# Shaping a minibinder for an ArnR1-like winged helix-turn-helix protein

The target is an ArnR1-like winged helix-turn-helix domain-containing protein from a Thorarchaeota archaeon.

Target sequence: MSRKKVYRSKMRILADMMRAVQEAGVEGAGPTKILYAANLSHDRLTQYLEELLEKELITILDSNCSNKTYLLTDKGREFLREFVKVERFSEAFGIEI

Starting minibinder, 63 residues: EEEEEEEEEEEEERREELQERFNEGFDEFFDELLELLDKGASSEDIEELFEKFYESFYRIAKA

The predicted pose of the binder on its target:
């Protein structure tokens, strides 16, 4: 299965994941939605979700049992806002990361 | 002038080098940002971090 994107930095990948969670709103995003939205392998999905949880950028909504859903924390929203500024800055120099 | 092709090629190599430096700086920025967020730092502290990052990258791009 081919992807449009060739290369993304780790931080761009994390921001894409958080953007997918943000789009899901108060219901939260499940791992499958995050996987497809951020174009991740299953191994990377697991690794990065654990990192986002550890850093408190996302949290788990345990209302649904076997498949967890994730919500963006206040820290996560702030991080995503600041990351977008850096991304736009790099694009102004013709650098995509 | 007649050497614009060579300067264009050198400019692309410089952009690739800038992208590599940007990636390195961005990793450090990310670590520092997360530390500030863990401490509950103010938005002013976070803006100062972004200013440092922008200044650092801007200097590299102008060099």

The site on the target is mostly helical. Its nonpolar residues include Met11, Leu14, Phe79, Val86, Phe89 and Phe93, with Leu57, Ile95 and Ile97 in loops. Its charged residues include Lys10, Lys55, Lys75, Glu78 and Glu82.

Nothing here has been measured: every structure and every change in binding is a model's prediction. We compare each variant with the reference, the best design so far. That is initially the starting binder, which the model cannot place on the target with confidence.

## Along the binder's first helix

Problem: With F26L and L37A, both in the first helix, is the binder predicted to hold onto the target as well as before?

Solution: No, it is expected to hold on less well, and neither replacement is kept. Both shrink a nonpolar side chain, but neither design has a reliable pose, so no contacts can explain the decline.

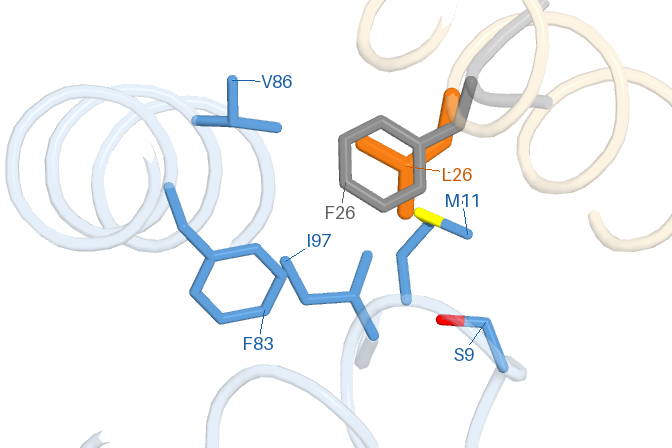
F26L is shown with the old side chain gray, the new one orange, and target residues including Met11, Val86 and Ile97 blue. Here and below, any dashes link polar atoms that lie close in one sampled model; the text goes by what most predictions agree on, which may be fewer bonds.

Problem: Is the effect of E11P with F26L on predicted affinity positive, negative, or null?

Solution: Positive, and this variant becomes the reference. The binder now takes a definite position, with its Leu26 against the target's Val86 and Ile97, a natural match of aliphatic side chains. Pro11, earlier in the same helix, makes no lasting target contact, though proline can alter a helix's shape. Neither replacement can take the credit alone.

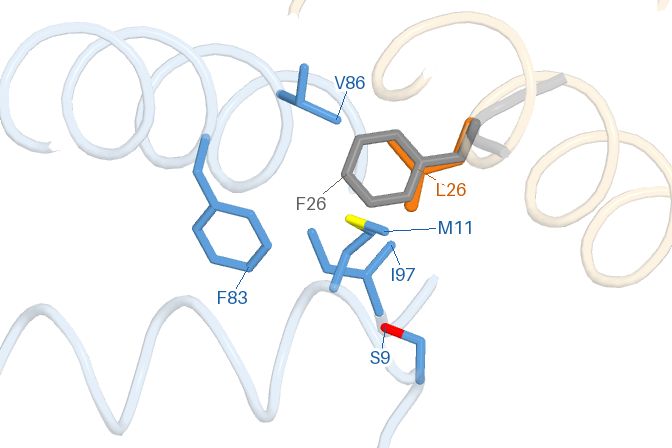
F26L is shown near the target's Ser9, Met11, Phe83, Val86 and Ile97.

Problem: How do E5P and E17R affect the computed favourability of binding?

Solution: It is essentially unaffected, so the reference stands. Binder position 5 lies in a loop and 17 in the first helix. Neither engages the target steadily before or after, which probably explains why even a charge reversal matters little.

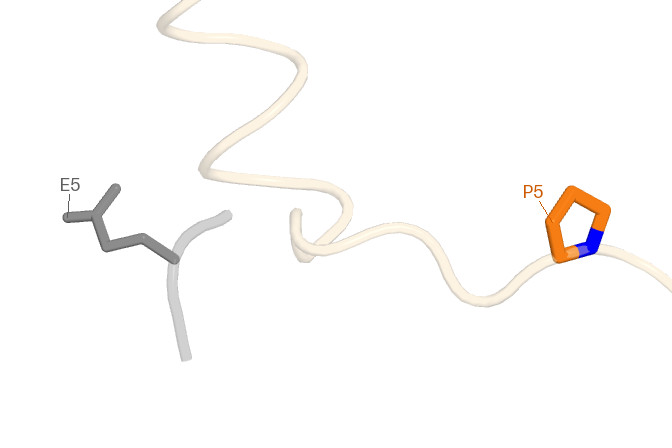
E5P is shown with the old binder laid onto the new pose and no target residue close enough to draw.

Problem: Does F22Y, in the first helix, weaken the modelled interaction?

Solution: No, it stays about the same, and Phe22 is retained. Phenylalanine nestles among the target's Val86, Phe89, Ser90, Ile95 and Ile97. Tyrosine adds a hydrogen bond to Ser90 but gives up Val86 and Phe89, while binder Ala61 loses target Phe93. The polar gain may offset the lost packing.

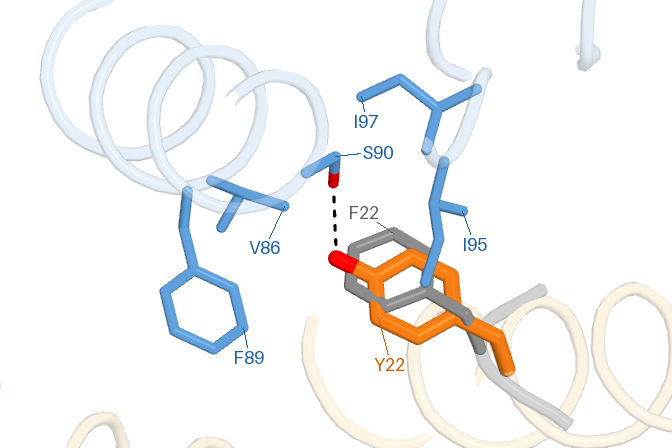
F22Y is shown among the target's Val86, Phe89, Ser90, Ile95 and Ile97.

Problem: Is predicted binding diminished by F30T, further along that helix?

Solution: No, it is enhanced, and Thr30 is carried forward. Phenylalanine lies against the target's Met11, Phe79, Phe83 and Val86, whereas threonine touches Lys10, Met11 and Phe79. Binder Leu26 gains target Ser9 and Met11, and binder Phe29 also reaches Met11, although binder Asp38 loses its salt bridge to target Lys75. Removing a bulky ring plausibly lets its neighbours settle closer.

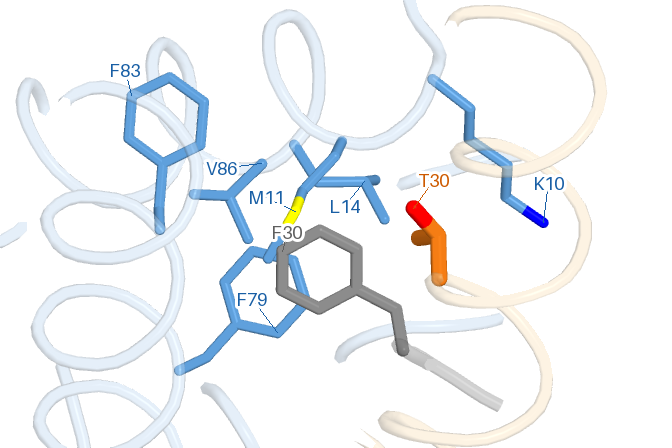
F30T is shown with target residues including Lys10, Met11, Phe79 and Val86.

## The polar edges

Problem: Is the E35D variant, with a shorter acid on the first helix, expected to hold on as well as before?

Solution: Yes, about as well, and the reference is unchanged. Binder Glu35 forms a salt bridge with target Lys55, which aspartate only grazes. That ion pair appears to contribute little, perhaps because water competes for both charges.

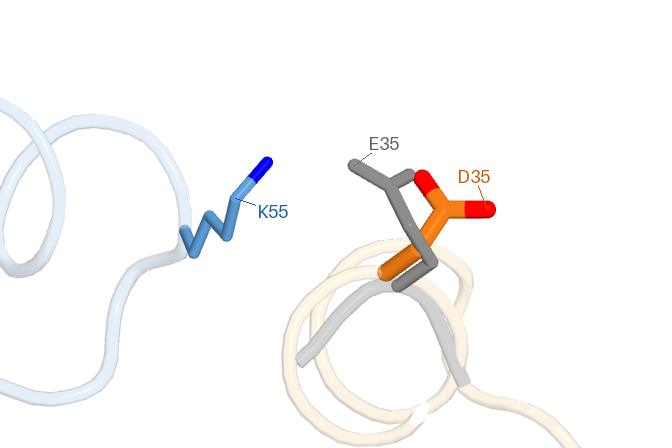
E35D is shown beside the target's Lys55.

Problem: Is the effect of D38S, late in the first helix, on computed affinity positive, negative, or null?

Solution: Positive, so Ser38 joins the reference. Both aspartate and serine rest against target Lys55 and make a backbone hydrogen bond to target Lys75. Elsewhere, binder Leu26 loses target Ser9, and binder Leu37 loses both target Leu57 and its backbone hydrogen bond to Lys75. These contacts do not explain the improvement.

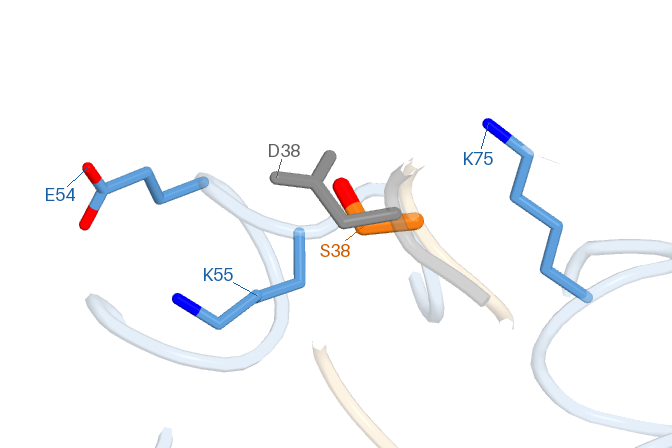
D38S is shown near the target's Glu54, Lys55 and Lys75.

Problem: What does Q19R, in the first helix, do to the predicted favourability of binding?

Solution: It leaves it much the same, and Gln19 stays. Glutamine touches target Glu96 and hydrogen-bonds to its backbone. Arginine instead leans on target Ile95, apparently an even trade along the same loop.

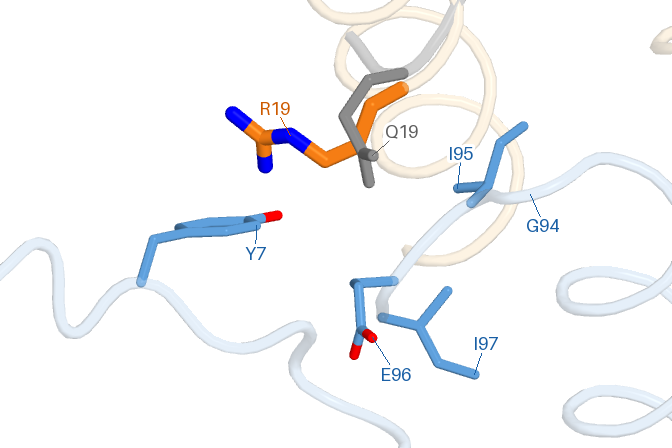
Q19R is shown with the target's Tyr7 and its loop from Gly94 to Ile97.

## The middle of the interface

Problem: Does T30Q weaken the predicted interaction?

Solution: Yes, it weakens it, and Thr30 remains. Glutamine keeps contact with target Lys10 and Met11 and adds a hydrogen bond to the Met11 backbone, but loses Phe79. Binder Asp31 loses its salt bridge to target Lys10, while also escaping the like charge of target Glu51. New packing by binder Phe22, Leu37 and Phe53 does not rescue the variant. Since threonine beats both phenylalanine and glutamine, this position seems to suit a compact side chain.

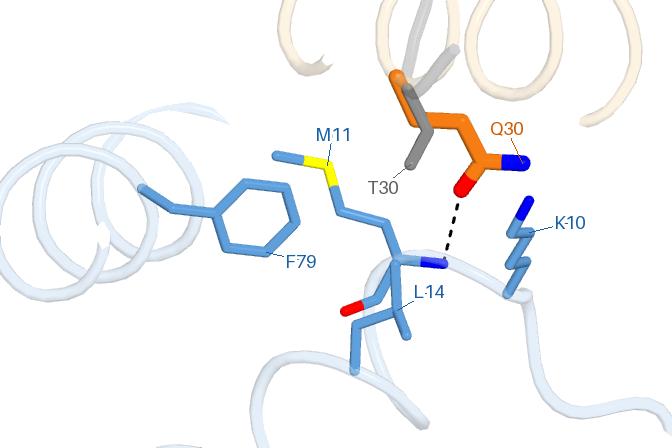
T30Q is shown among the target's Lys10, Met11, Leu14 and Phe79.

Problem: Is modelled binding diminished in the variant carrying L26E and L37R?

Solution: Yes, greatly diminished, and both are dropped. Binder Leu26 contacts the target's Met11, Val86 and Ile97; glutamate turns to Ser9 and Lys10, hydrogen-bonding to the backbone of Lys10 and Met11. Binder Arg37 keeps leucine's contacts with target Glu78 and Phe79 and adds salt bridges to Glu78 and Glu82. Meanwhile, binder Phe22, Thr30 and Phe53 lose target Ser90, Phe79 and Phe89, respectively. The new polar bonds probably cannot repay the lost packing and the cost of stripping water from charges, but we cannot divide the blame between the replacements.

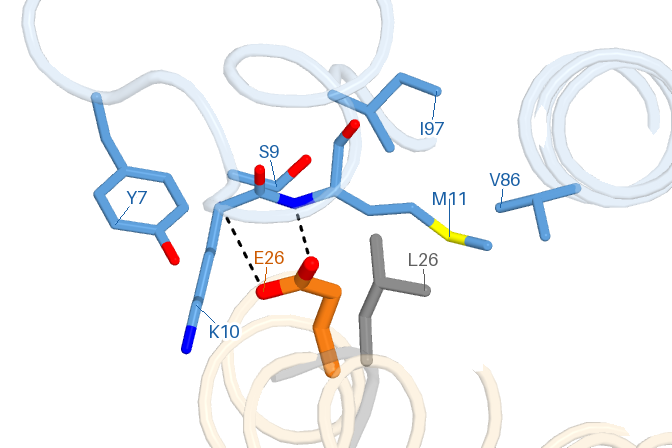
L26E is shown with target residues including Ser9, Lys10, Met11, Val86 and Ile97.

## The second helix and the flanks of the first

Problem: With Y54M in the second helix, is the binder predicted to hold on as well as before?

Solution: Yes, and even better, so Met54 is adopted. Old and new side chains both lie against target Phe89. Binder Phe22 gains target Val86 and binder Asn23 gains target Tyr7, while binder Gln19 and Phe50 lose packing with target Glu96 and Glu82, respectively. Flexible methionine may let the helices seat better, though its own contact reveals no advantage.

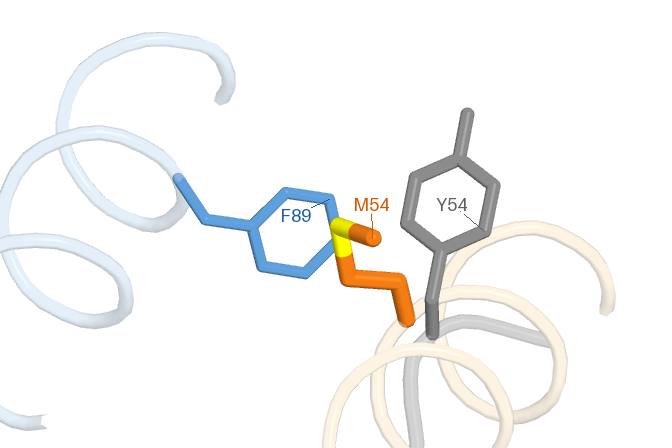
Y54M is shown beside the target's Phe89.

Problem: Is the combined effect of Q19R and L37I on predicted affinity positive, negative, or null?

Solution: Roughly null, and neither is kept. Binder Arg19 trades the hydrogen bond to target Glu96 for contact with Ile95. Binder Ile37 retains target Glu78 and Phe79 but exchanges Leu57 for Lys75, and binder Phe22 loses target Val86. Isoleucine's resemblance to leucine may be why the rearrangement is tolerated.

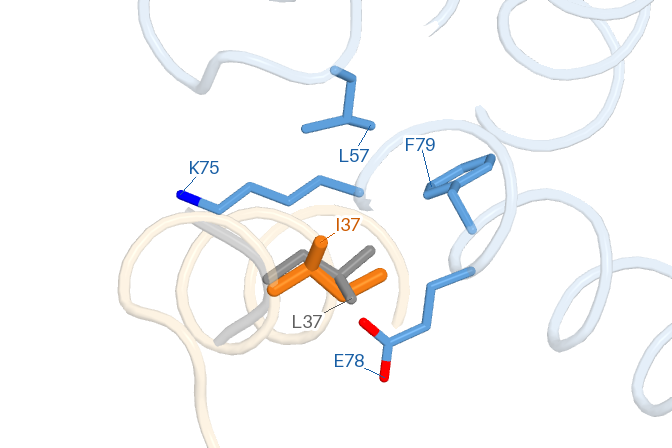
L37I is shown among the target's Leu57, Lys75, Glu78 and Phe79.

Problem: How does Q19R alone affect the computed favourability of binding, now that the reference contains Met54?

Solution: It is practically unaffected, and Gln19 stays. Again, contact with target Ile95 replaces the hydrogen bond to the Glu96 backbone. This also suggests that L37I is close to neutral in the paired variant.

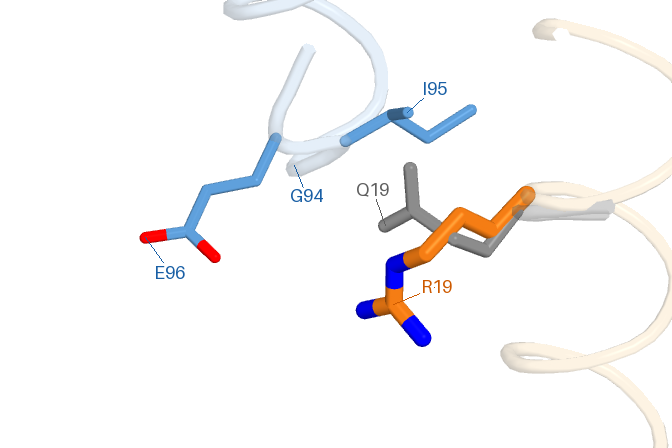
Q19R is shown near the target's Gly94, Ile95 and Glu96.

Problem: Does D45A, in the second helix, weaken the modelled interaction?

Solution: No, it is essentially unchanged, and the reference stands. Neither side chain has a steady partner on the target. Binder Asn23 loses its contact with target Tyr7, seemingly at little cost.

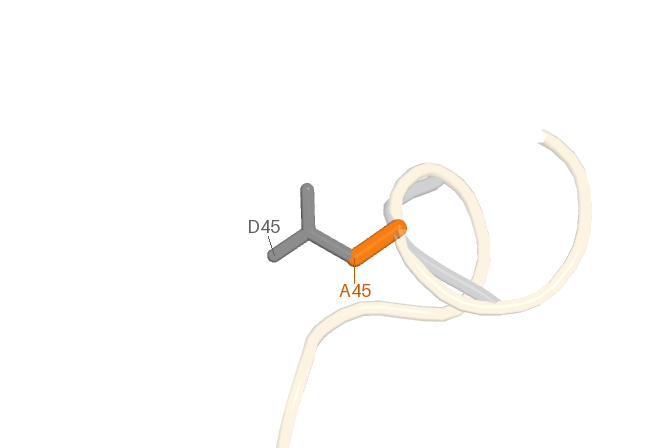
D45A is shown with no target residue near enough to draw.

Problem: Is predicted binding diminished in the E35T variant?

Solution: No, it is undiminished but no better, so Glu35 remains. Threonine gives up the salt bridge to target Lys55 and finds no lasting substitute. As with aspartate, the bridge looks dispensable.

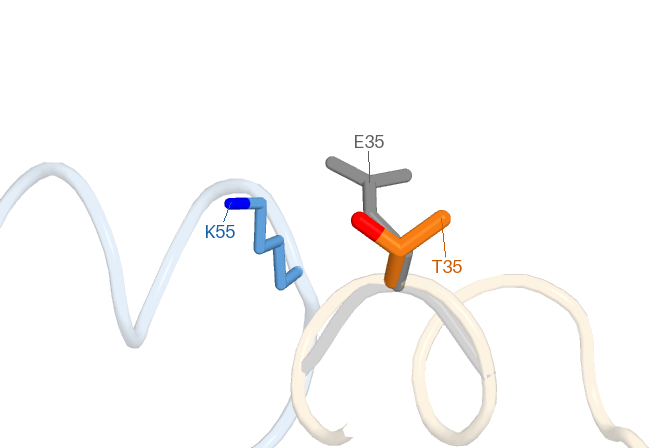
E35T is shown near the target's Lys55.

## Around the target's Val86 and Phe89

Problem: Is the L26K variant expected to hold onto the target as well as the reference?

Solution: No, it is predicted to hold on less well, and Leu26 stays. Lysine leaves the target's Met11, Val86 and Ile97 for Ser9, and the binder shifts. Its Arg15 reaches target Gly94 and its Leu18 reaches Phe89 and Phe93, but its Phe22 loses Val86, Phe89 and Ser90. This nonpolar patch seems to accommodate charge poorly, consistent with the variant containing Glu26.

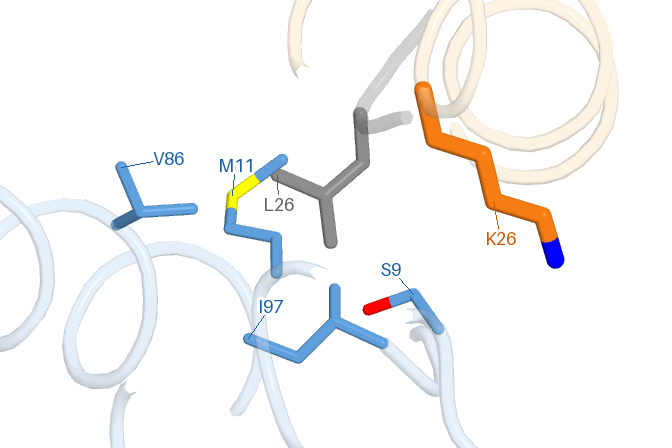
L26K is shown with the target's Ser9, Met11, Val86 and Ile97.

Problem: Is the effect of F50V, in the second helix, on modelled affinity positive, negative, or null?

Solution: Negative, so Phe50 is retained. Its ring rests on target Lys85 and Val86, whereas valine merely brushes Glu82. Binder Met54 picks up Lys85, but binder Phe22 and Leu26 lose Val86, and binder Phe53 loses target Phe89. Valine is probably too short to fill the gap and support the surrounding packing.

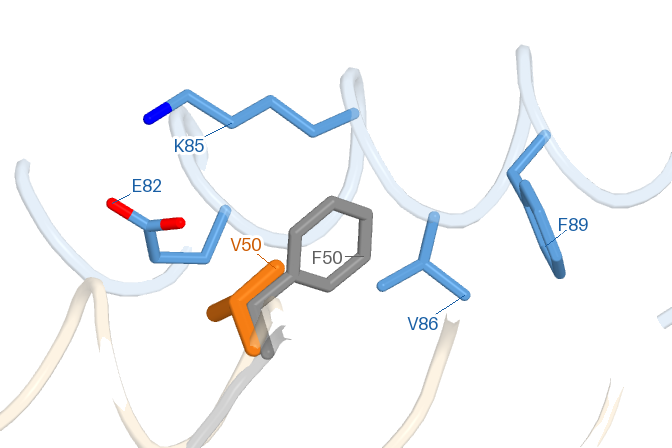
F50V is shown near the target's Glu82, Lys85, Val86 and Phe89.

Problem: How does F22V affect the predicted favourability of binding?

Solution: It goes down, and Phe22 stays. Of the ring's target partners, Val86, Phe89, Ser90, Ile95 and Ile97, valine keeps only Ile95. Binder Asn23 and Leu26 also lose target Tyr7 and Val86, respectively. New packing by binder Leu18 and Phe53, and a hydrogen bond from binder Asp27 to the target's Lys10 backbone, fail to compensate. Since tyrosine is tolerated, the position appears to need a large ring's reach.

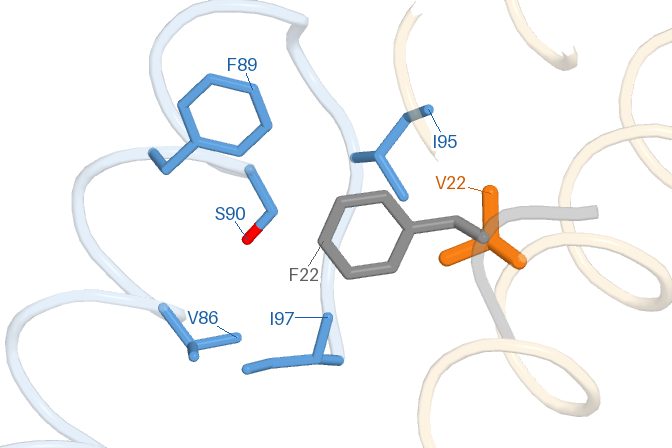
F22V is shown among the target's Val86, Phe89, Ser90, Ile95 and Ile97.

## The whole interface

The best design carries E11P, F26L, F30T, D38S and Y54M. It is predicted to bind far better than the start, and its interface is modelled with confidence.

Final sequence: EEEEEEEEEEPEERREELQERFNEGLDEFTDELLELLSKGASSEDIEELFEKFMESFYRIAKA

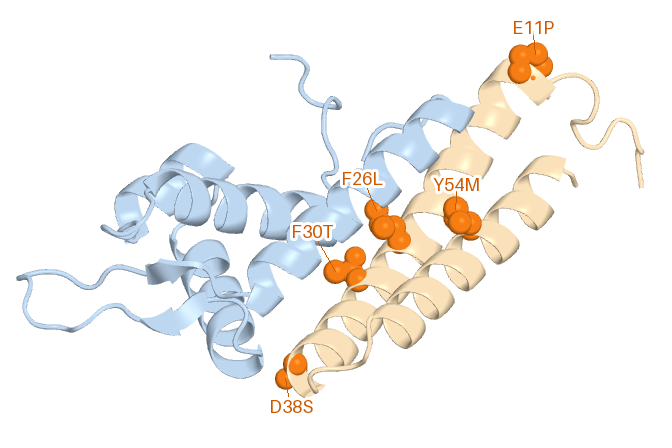
The final complex is shown with the target pale blue, the binder pale orange, and side chains that differ from the start as orange spheres.

What does this target want from a binder? The predictions favour a largely nonpolar face spread over two helices. On the first, they favour an aromatic ring at 22 for the target pocket around Phe89 and Ile95, leucine at 26 against target Met11, Val86 and Ile97, and compact threonine at 30. Binder Leu33, Leu34 and Leu37 cover target Phe79, with isoleucine tolerated at 37. Serine is preferred to aspartate at 38, for reasons that remain unclear.

On the second helix, they favour bulky phenylalanine at 50 against target Lys85 and Val86, and methionine over tyrosine at 54. Binder Phe57, Tyr58 and Ala61 cover target Phe93, although no variant tests them.

The polar contacts at binder positions 19 and 35 can be lost with little predicted effect. The changes to avoid, on these predictions, are a charge at 26, a long or bulky side chain at 30, and a small one at 22 or 50. An added hydrogen bond or salt bridge is no assurance of tighter predicted binding when it comes at the expense of nonpolar packing.